# Nanobody substitutions at the MshP interface

The target is the MSHA biogenesis protein MshP from Vibrio rotiferianus, and the sequence used may represent one domain of it. The site is a face of β-strands, bordered by a loop and a helix.

Target sequence: MKLNWSNQDAVTREYLGSQAWFYAQSTTEWGLTELYPLGEVTPDISDNCTNNVNGMPPAINYGNCRLISLTCQNTNKRLDGESFFRIAALVECGSGANTVQRSQEVWVKE

Starting nanobody (VHH, 118 residues): QVQLVESGGGLVQPGGSLRLSCAASGFTFSDYTMNWYRQVPGQGLEWVTSIDSDGDTFYADSVKGRFTVSRDNPKSTVSLQMNSLKPEDTGVYYCMAENFRNGGEVHWGQGTQVTVSS

Predicted structure:
């Protein structure tokens, strides 16, 4: 019967899920600051996406969580000719049977 | 219960093609962004491609022009057409579903092995 184990695990997993989602959001916000660094008047967003977001570990203390995936991609899907960039983060918290992951994305127009 | 089941993996020679499929159940498929990740032995997970709920597609630089992701919402399936395969494409390919509007929950499949070798 999963009910007793499920109740305690559900509370734990909600807490860990909220943590993971918070860090996923924080990671995408960090990525935004790396795309548009303070002091850059005409930033090269494509270069920053590759070198600053994909190429560097985030300046974030994940505590008891860890970053699983951070990607920045130039999207060519929009046929109207505008360049959009996507930052997506996947974060994991907990361990063993109480491991939860959460993700977040943000979109940025050049 | 949420399930993602990958299929279509196998052994193929360099330059060959494979088509992976992922059948989904237990959630509203059309609301989810679907992803393919791969794991090369001894390395971590590598994001390969995504297709969001609007049908917009995204690809890792290492697979652009060779791989095409697609989805069939009525059949609750996502597919990955892999062409011009290289030995470095070898790995276990995982289907992953995520809904960014619902707290960022993610679901993983069991994986399917792709081996590109002479």
């Amino acid at each position: 019967m999963k009910l007793n184990w499920s109740n305690q695990d559900a509370v734990t997993r909600e807490y860990l899920g909220s943590q993971a989602w918070f860090y996923a959001q924080s990671t995408t916000e960090w990525g935004l600051t790396e795309l548009y660094p303070l002091g850059e008047v005409t930033p090269d967003i494509s270069d920053n996406c590759t070198n600053n977001v994909n190429g560097m570990p985030p300046a974030i203390n994940y505590g008891n969580c860890r970053l699983i995936s951070l990607t920045c991609q130039n999207t060519n899907k929009r046929l109207d000719g505008e360049s959009f960039f996507r930052i997506a983060a996947l974060v994991e918290c907990g361990s063993g049977a109480n491991t939860v992951q959460r993700s977040q994305e943000v979109w940025v127009k050049e | 219960q949420v399930q993602l089941v990958e299929s279509g993996g196998g052994l193929v020679q360099p330059g060959g093609s494979l088509r992976l499929s992922c059948a989904a159940s237990g959630f509203t498929f059309s609301d989810y962004t679907m992803n393919w990740y791969r794991q090369v032995p001894g390395q971590g997970l590598e994001w390969v491609t995504s297709i969001d709920s609007d049908g917009d597609t995204f690809y890792a630089d290492s697979v652009k022009g060779r791989f095409t992701v697609s989805r069939d919402n009525p059949k609750s399936t996502v597919s990955l057409q892999m062409n011009s395969l290289k030995p470095e494409d070898t790995g276990v390919y995982y289907c992953m579903a995520e809904n960014f509007r619902n707290g960022g929950e993610v679901h993983w499949g069991q994986g399917t092995q792709v081996t590109v070798s002479s």

All structures and binding effects described here come from computed models of the complex, not from measurement. Numbering is sequential along each chain and follows no antibody scheme. Each candidate is made from, and compared with, the current lead, meaning the best design so far.

In the starting model, the binder's CDR3 lies along target residues Gln101 to Glu105, while CDR2 meets target Gln73, Thr75, Lys77, Arg86 and Trp107. Binder framework residues Tyr37, Trp47 and Trp108 also make contact.

## CDR2 and the surface around target Arg86

Incorporating S50F and T57S, both in CDR2, is predicted to boost affinity. Binder Ser50 only grazes target Arg86, whereas Phe50 packs against it, and the new Ser57 lightly touches target Asn76. Binder Phe58 gives up its own contact with Arg86, and Tyr59 loses a backbone hydrogen bond to target Gln73. An aromatic ring suits arginine's flat, charged end, which may explain the gain, although neither substitution is tested alone. Both are carried forward.

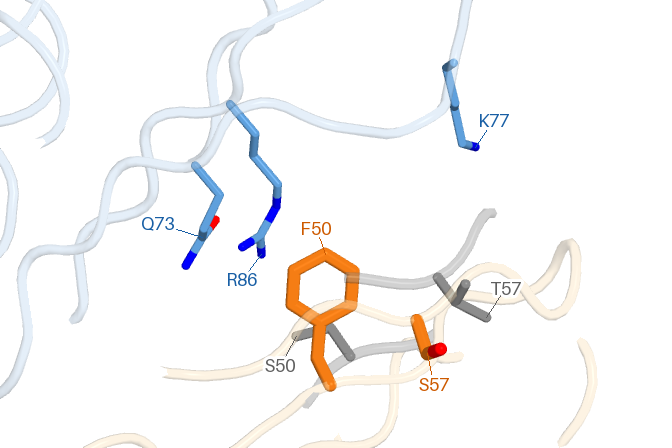
S50F and T57S beside target Gln73, Lys77 and Arg86, with old side chains in gray, new ones in orange and target residues in blue. In every panel, a dashed line is a polar contact in that particular model; the description keeps to bonds found in a majority of the models.

Versus the current lead, the F50Q and F58S variant is probably a much weaker binder. It removes the rings that rest on target Arg86 (from position 50) and on target Gln73 and Asn74 (from position 58). The variant cannot be placed reliably on the target, so lost packing is a plausible but unconfirmed cause.

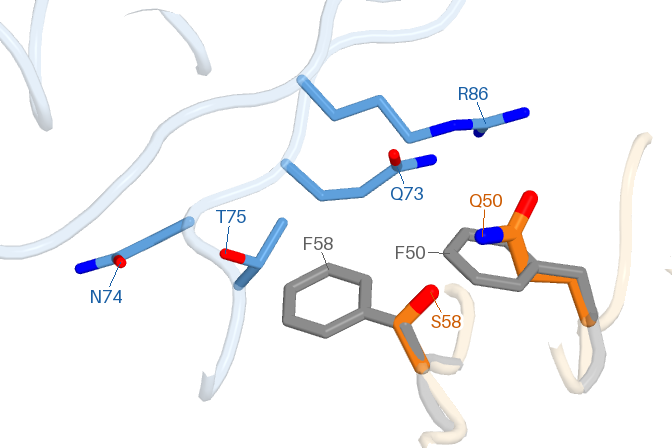
F50Q and F58S laid onto the lead's pose, with target Gln73, Asn74, Thr75 and Arg86.

In our computational screen, F50I with V106I is predicted to weaken binding sharply. In the lead, Phe50 meets target Arg86, and Val106 in CDR3 rests on target Leu90 and Gln101. No dependable model of the new complex emerges. Both replacements are hydrophobic, which suggests that shape or aromatic character matters at one or both positions.

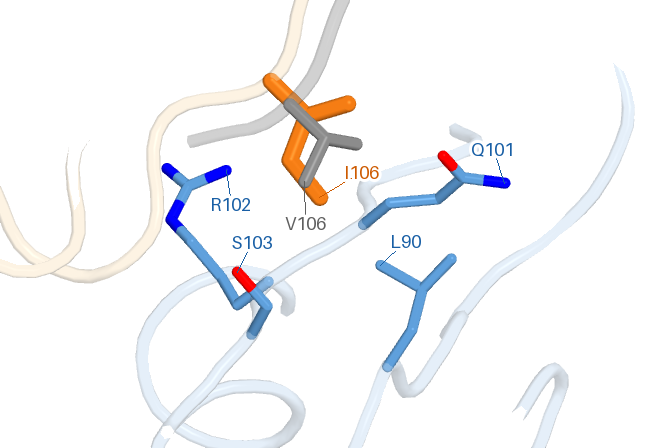
V106I with target Leu90, Gln101, Arg102 and Ser103.

## CDR3 near target Trp21

Incorporating E98S and G103F is expected to reduce affinity greatly. Binder Glu98 forms a salt bridge with target Arg86 and a hydrogen bond to target Ser103, while binder Gly103 just brushes target Trp21 and Arg102. Serine cannot supply the charge, and phenylalanine adds considerable bulk. Either could be responsible, since the variant's binding mode is unresolved.

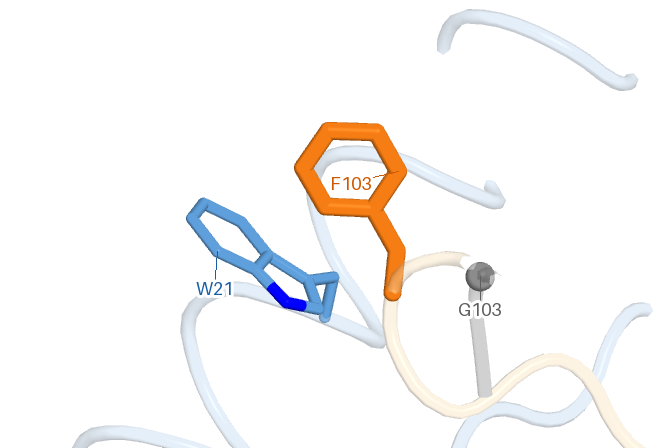
G103F with target Trp21.

Compared with the current lead, the G103A variant is probably the weaker binder. Like glycine, alanine makes only glancing contact with target Trp21 and Arg102, so its methyl group adds no real packing. Binder Val106 also stops packing on target Gln101, but these small differences do not clearly explain the decline.

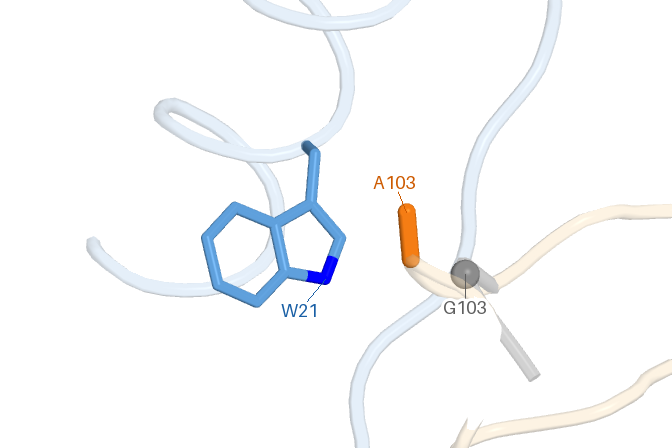
G103A with target Trp21.

## CDR2 along target Gln73 to Lys77

The screen predicts that D56Q with F58Y weakens binding. Binder Asp56 lies against target Lys77, which the neutral Gln56 hardly touches. The ring at position 58 shifts from target Gln73 and Asn74 to Thr75 and Trp107. Removing a negative charge beside a lysine may be costly, but its effect cannot be separated from that shift.

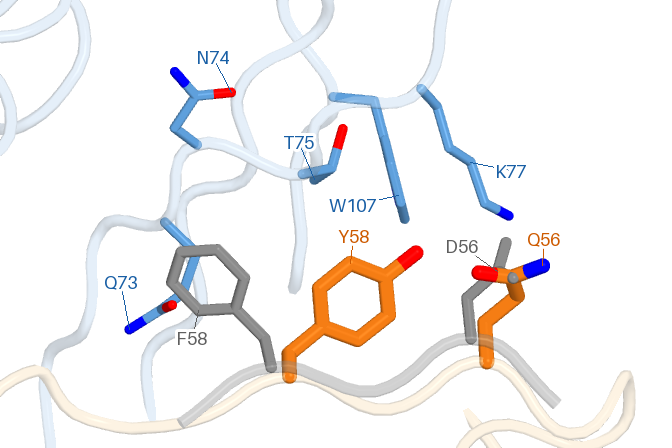
D56Q and F58Y with target Gln73, Asn74, Thr75, Lys77 and Trp107.

Incorporating F58T and R101S raises the predicted affinity. The smaller Thr58 still packs on target Gln73, though no longer on Asn74, and binder position 101 in CDR3 has no persistent contact before or after. The contacts do not account for the gain, but they suggest that position 58 can do without a ring. Both substitutions join the lead.

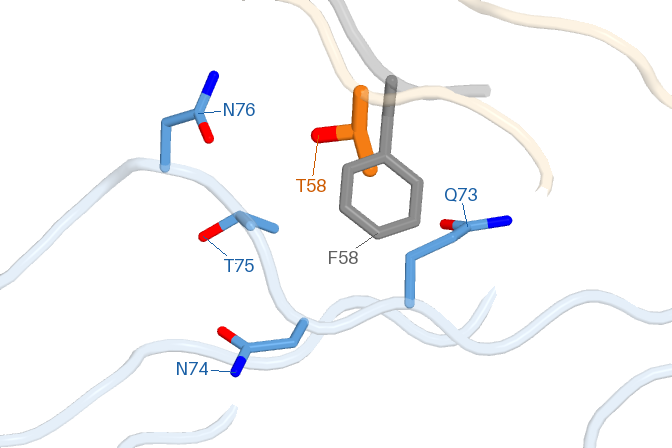
F58T with target Gln73, Asn74, Thr75 and Asn76.

## The central strands and the CDR2 margin

Against the current lead, the E98D and F100L variant is predicted to bind more weakly. Binder Asp98 keeps the hydrogen bond to target Ser103 but loses the salt bridge to Arg86, and binder Tyr37 loses its hydrogen bond to target Ser69. Leu100 covers target Ser103, Gln104 and Glu105, as phenylalanine does. A reasonable inference is that aspartate, one methylene shorter than glutamate, has the charge but not the reach, although F100L may also contribute.

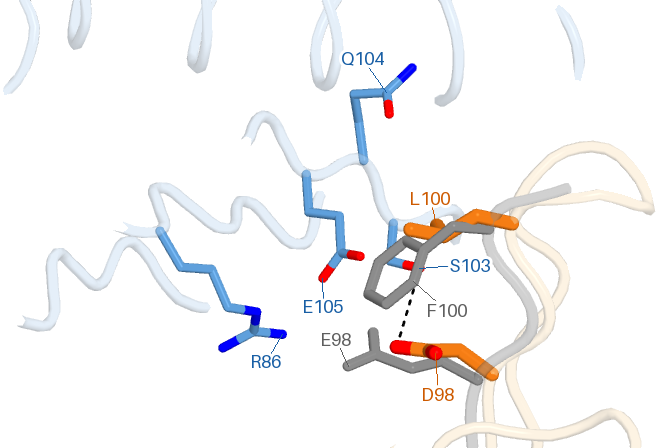
E98D and F100L with target Arg86, Ser103, Gln104 and Glu105.

In the screen, S53T is predicted to leave binding essentially unchanged. Neither serine nor threonine at this CDR2 position holds a contact with the target, so the extra methyl group presumably has little to act on. The lead keeps Ser53.

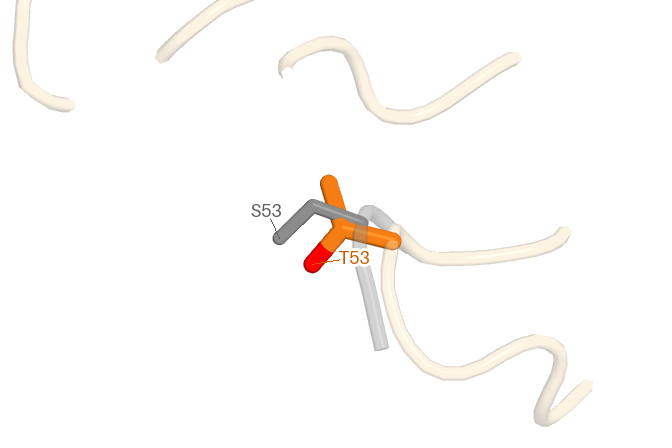
S53T, with no target residue close enough to be drawn.

Incorporating G104F is expected to cause a large drop in affinity. The backbone of binder Gly104 hydrogen-bonds to target Ser103, pairing CDR3 with that strand. Phe104 retains the backbone-to-backbone bond and gains packing on target Trp21, but loses the further hydrogen bonding to Ser103. A side chain here may disturb the close fit that glycine permits.

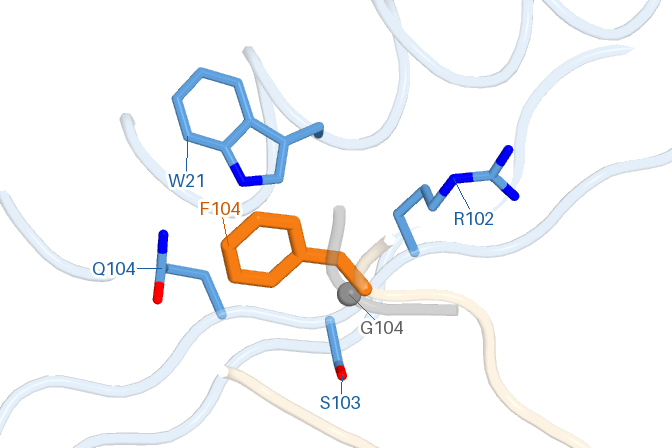
G104F with target Trp21, Arg102, Ser103 and Gln104.

Versus the current lead, the G104H and E105D variant is modelled as a far weaker binder. It replaces the glycine paired with target Ser103 and shortens binder Glu105, which rests on target Arg102. Its placement is too uncertain to reveal new contacts. The result fits a preference for glycine at binder position 104, though E105D may share the cost.

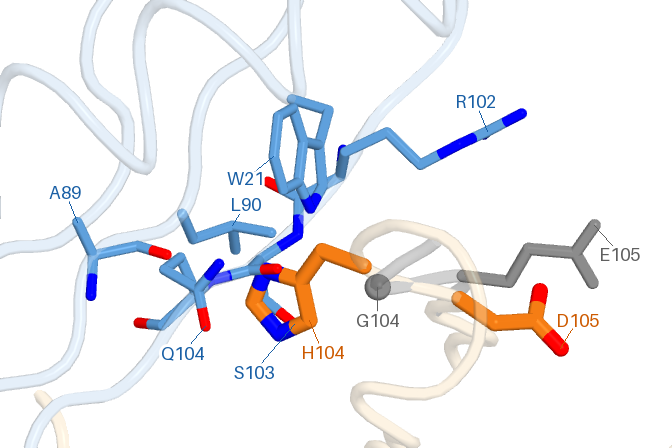
G104H and E105D laid onto the lead's pose, with target Trp21, Ala89, Leu90, Arg102, Ser103 and Gln104.

Our screen predicts that F50S with S57T, which restores both starting residues, weakens binding. Packing on target Arg86 fades to a marginal touch with Ser50. Position 57 hydrogen-bonds to target Asn76 in both designs, through its backbone in the lead. The lost ring is therefore the likelier cause, although the two positions again change together.

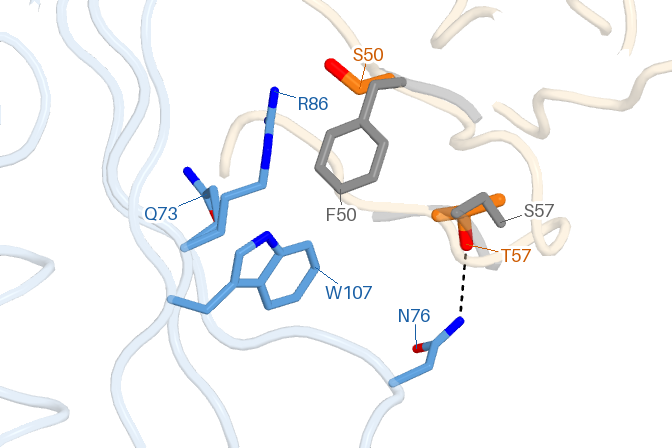
F50S and S57T with target Gln73, Asn76, Arg86 and Trp107.

## CDR3 along target Gln101 to Glu105 and the adjacent helix

Incorporating E98W and F100Y is predicted to reduce affinity severely. Tryptophan puts a large neutral ring where binder Glu98 engages target Arg86 and Ser103. Tyrosine adds a hydroxyl to the ring lying on target Ser103, Gln104 and Glu105. The first change is chemically more drastic, but without a trustworthy model of the complex the cause remains open.

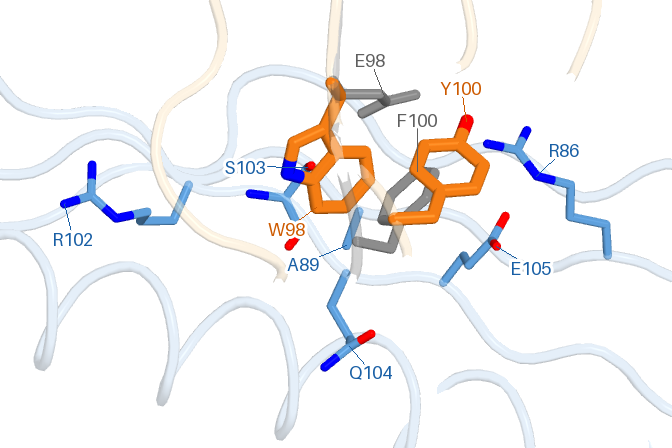
E98W and F100Y laid onto the lead's pose, with target Arg86, Ala89 and Arg102 to Glu105.

Relative to the current lead, the G104S and V106N variant is expected to bind far more weakly. Binder Ser104 holds no steady contact, so glycine's backbone bonds to target Ser103 disappear. Asn106 hydrogen-bonds to that serine but gives up valine's packing on target Leu90 and Gln101, and binder Glu105 gains a salt bridge with target Arg102. The new polar contacts apparently cannot replace backbone pairing and hydrophobic packing.

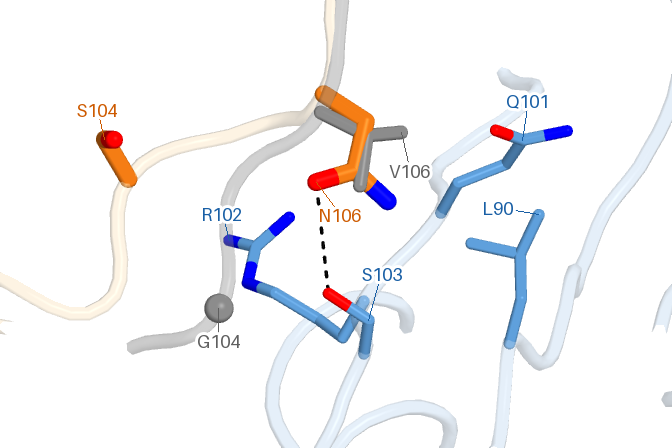
G104S and V106N with target Leu90, Gln101, Arg102 and Ser103.

In our computational screen, F100S is predicted to leave binding about the same. Binder Phe100 spans target Ser103, Gln104 and Glu105, whereas serine meets only the last of these. The ring thus seems to contribute little, perhaps because this stretch of the target is polar. The substitution is not adopted.

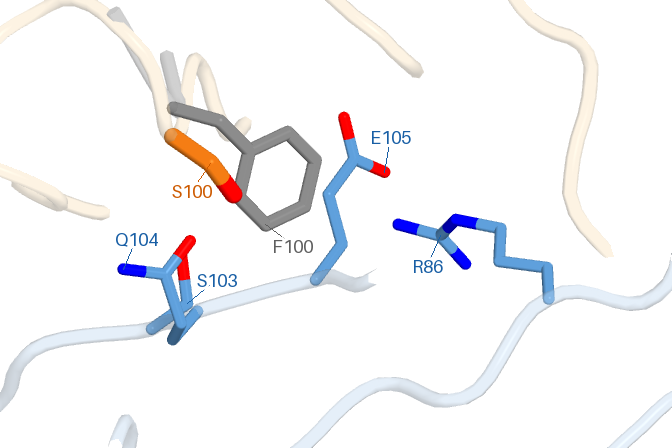
F100S with target Arg86, Ser103, Gln104 and Glu105.

Incorporating S57P and G104I greatly lowers the predicted affinity. Both binder positions make backbone hydrogen bonds in the lead, Ser57 to target Asn76 and Gly104 to target Ser103. Proline lacks a backbone NH, and branched isoleucine restricts backbone shape, so either might disturb these bonds. The models settle on no reliable arrangement that could distinguish the two effects.

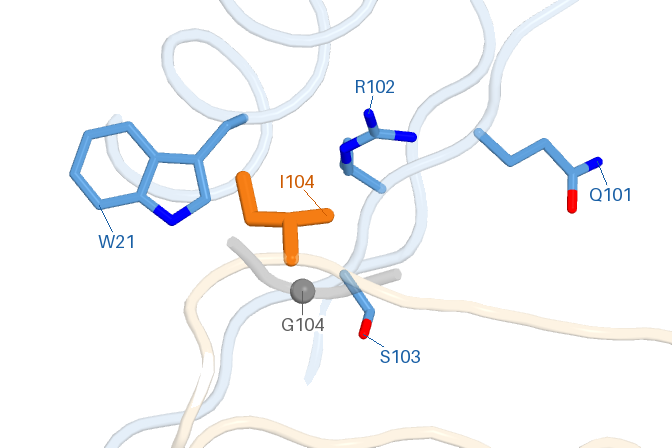
G104I laid onto the lead's pose, with target Trp21, Gln101, Arg102 and Ser103.

Versus the current lead, the G103Q variant is predicted to be the stronger binder. In this lead, binder Gly103 makes a backbone hydrogen bond to target Arg102. Gln103 instead packs against target Trp21 on the helix, and binder Val106 gains packing on Arg102. Glutamine's long, flexible side chain plausibly reaches an indole surface that alanine only skims. The substitution is kept.

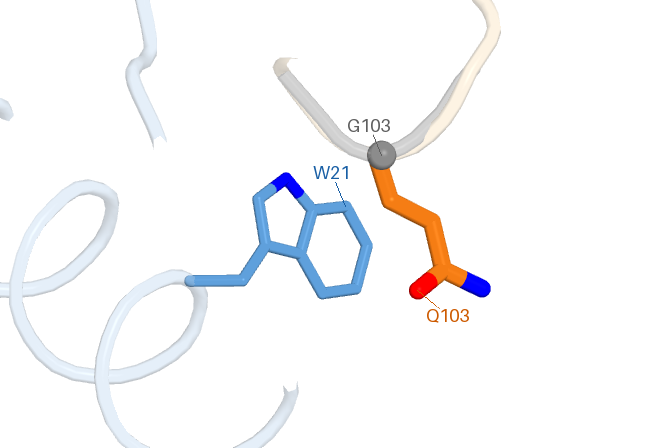
G103Q with target Trp21.

## The whole interface

The best design carries S50F, T57S, F58T, R101S and G103Q. It is predicted to bind far better than the starting nanobody, and its interface is modelled with confidence.

Final sequence: QVQLVESGGGLVQPGGSLRLSCAASGFTFSDYTMNWYRQVPGQGLEWVTFIDSDGDSTYADSVKGRFTVSRDNPKSTVSLQMNSLKPEDTGVYYCMAENFSNQGEVHWGQGTQVTVSS

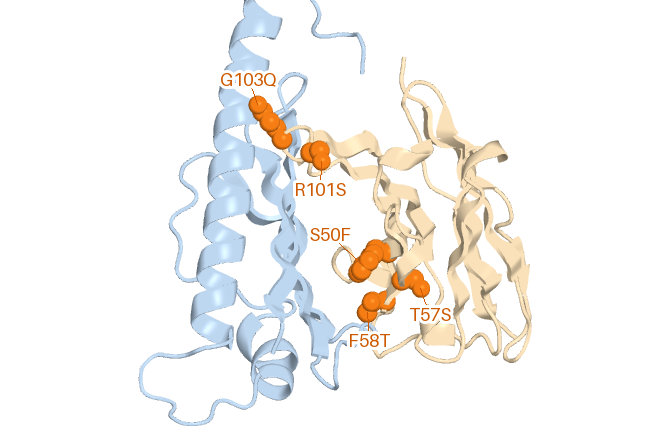
The final complex, with the target in pale blue, the binder in pale orange and side chains that differ from the start as orange spheres.

The predictions favor a binder that engages target Arg86 with both a ring and a charge. Binder Phe50 packs on target Arg86 and Trp107, while Glu98 is long enough to bridge to Arg86 and hydrogen-bond to target Ser103. In CDR3, they also favor glycine at 104 for backbone pairing with target Ser103, glutamine at 103 against target Trp21, and valine at 106, which joins binder Met96 and Trp108 over target Leu90.

Around this core, the favored design places Asp56 in a salt bridge with target Lys77 and the compact Thr58 on target Gln73. In its framework, Tyr37 and Trp108 hydrogen-bond to target Ser69 and Gln101 respectively, and Trp47 covers target Thr71 and Gln73. Binder position 53 tolerates threonine, and position 100 tolerates serine.

The predictions argue most clearly against replacing binder Gly104, and they also disfavor alanine at 103. Every candidate that replaces binder Phe50, Asp56, Glu98 or Val106 fares worse as well, so these residues are best retained, although that evidence comes entirely from paired substitutions.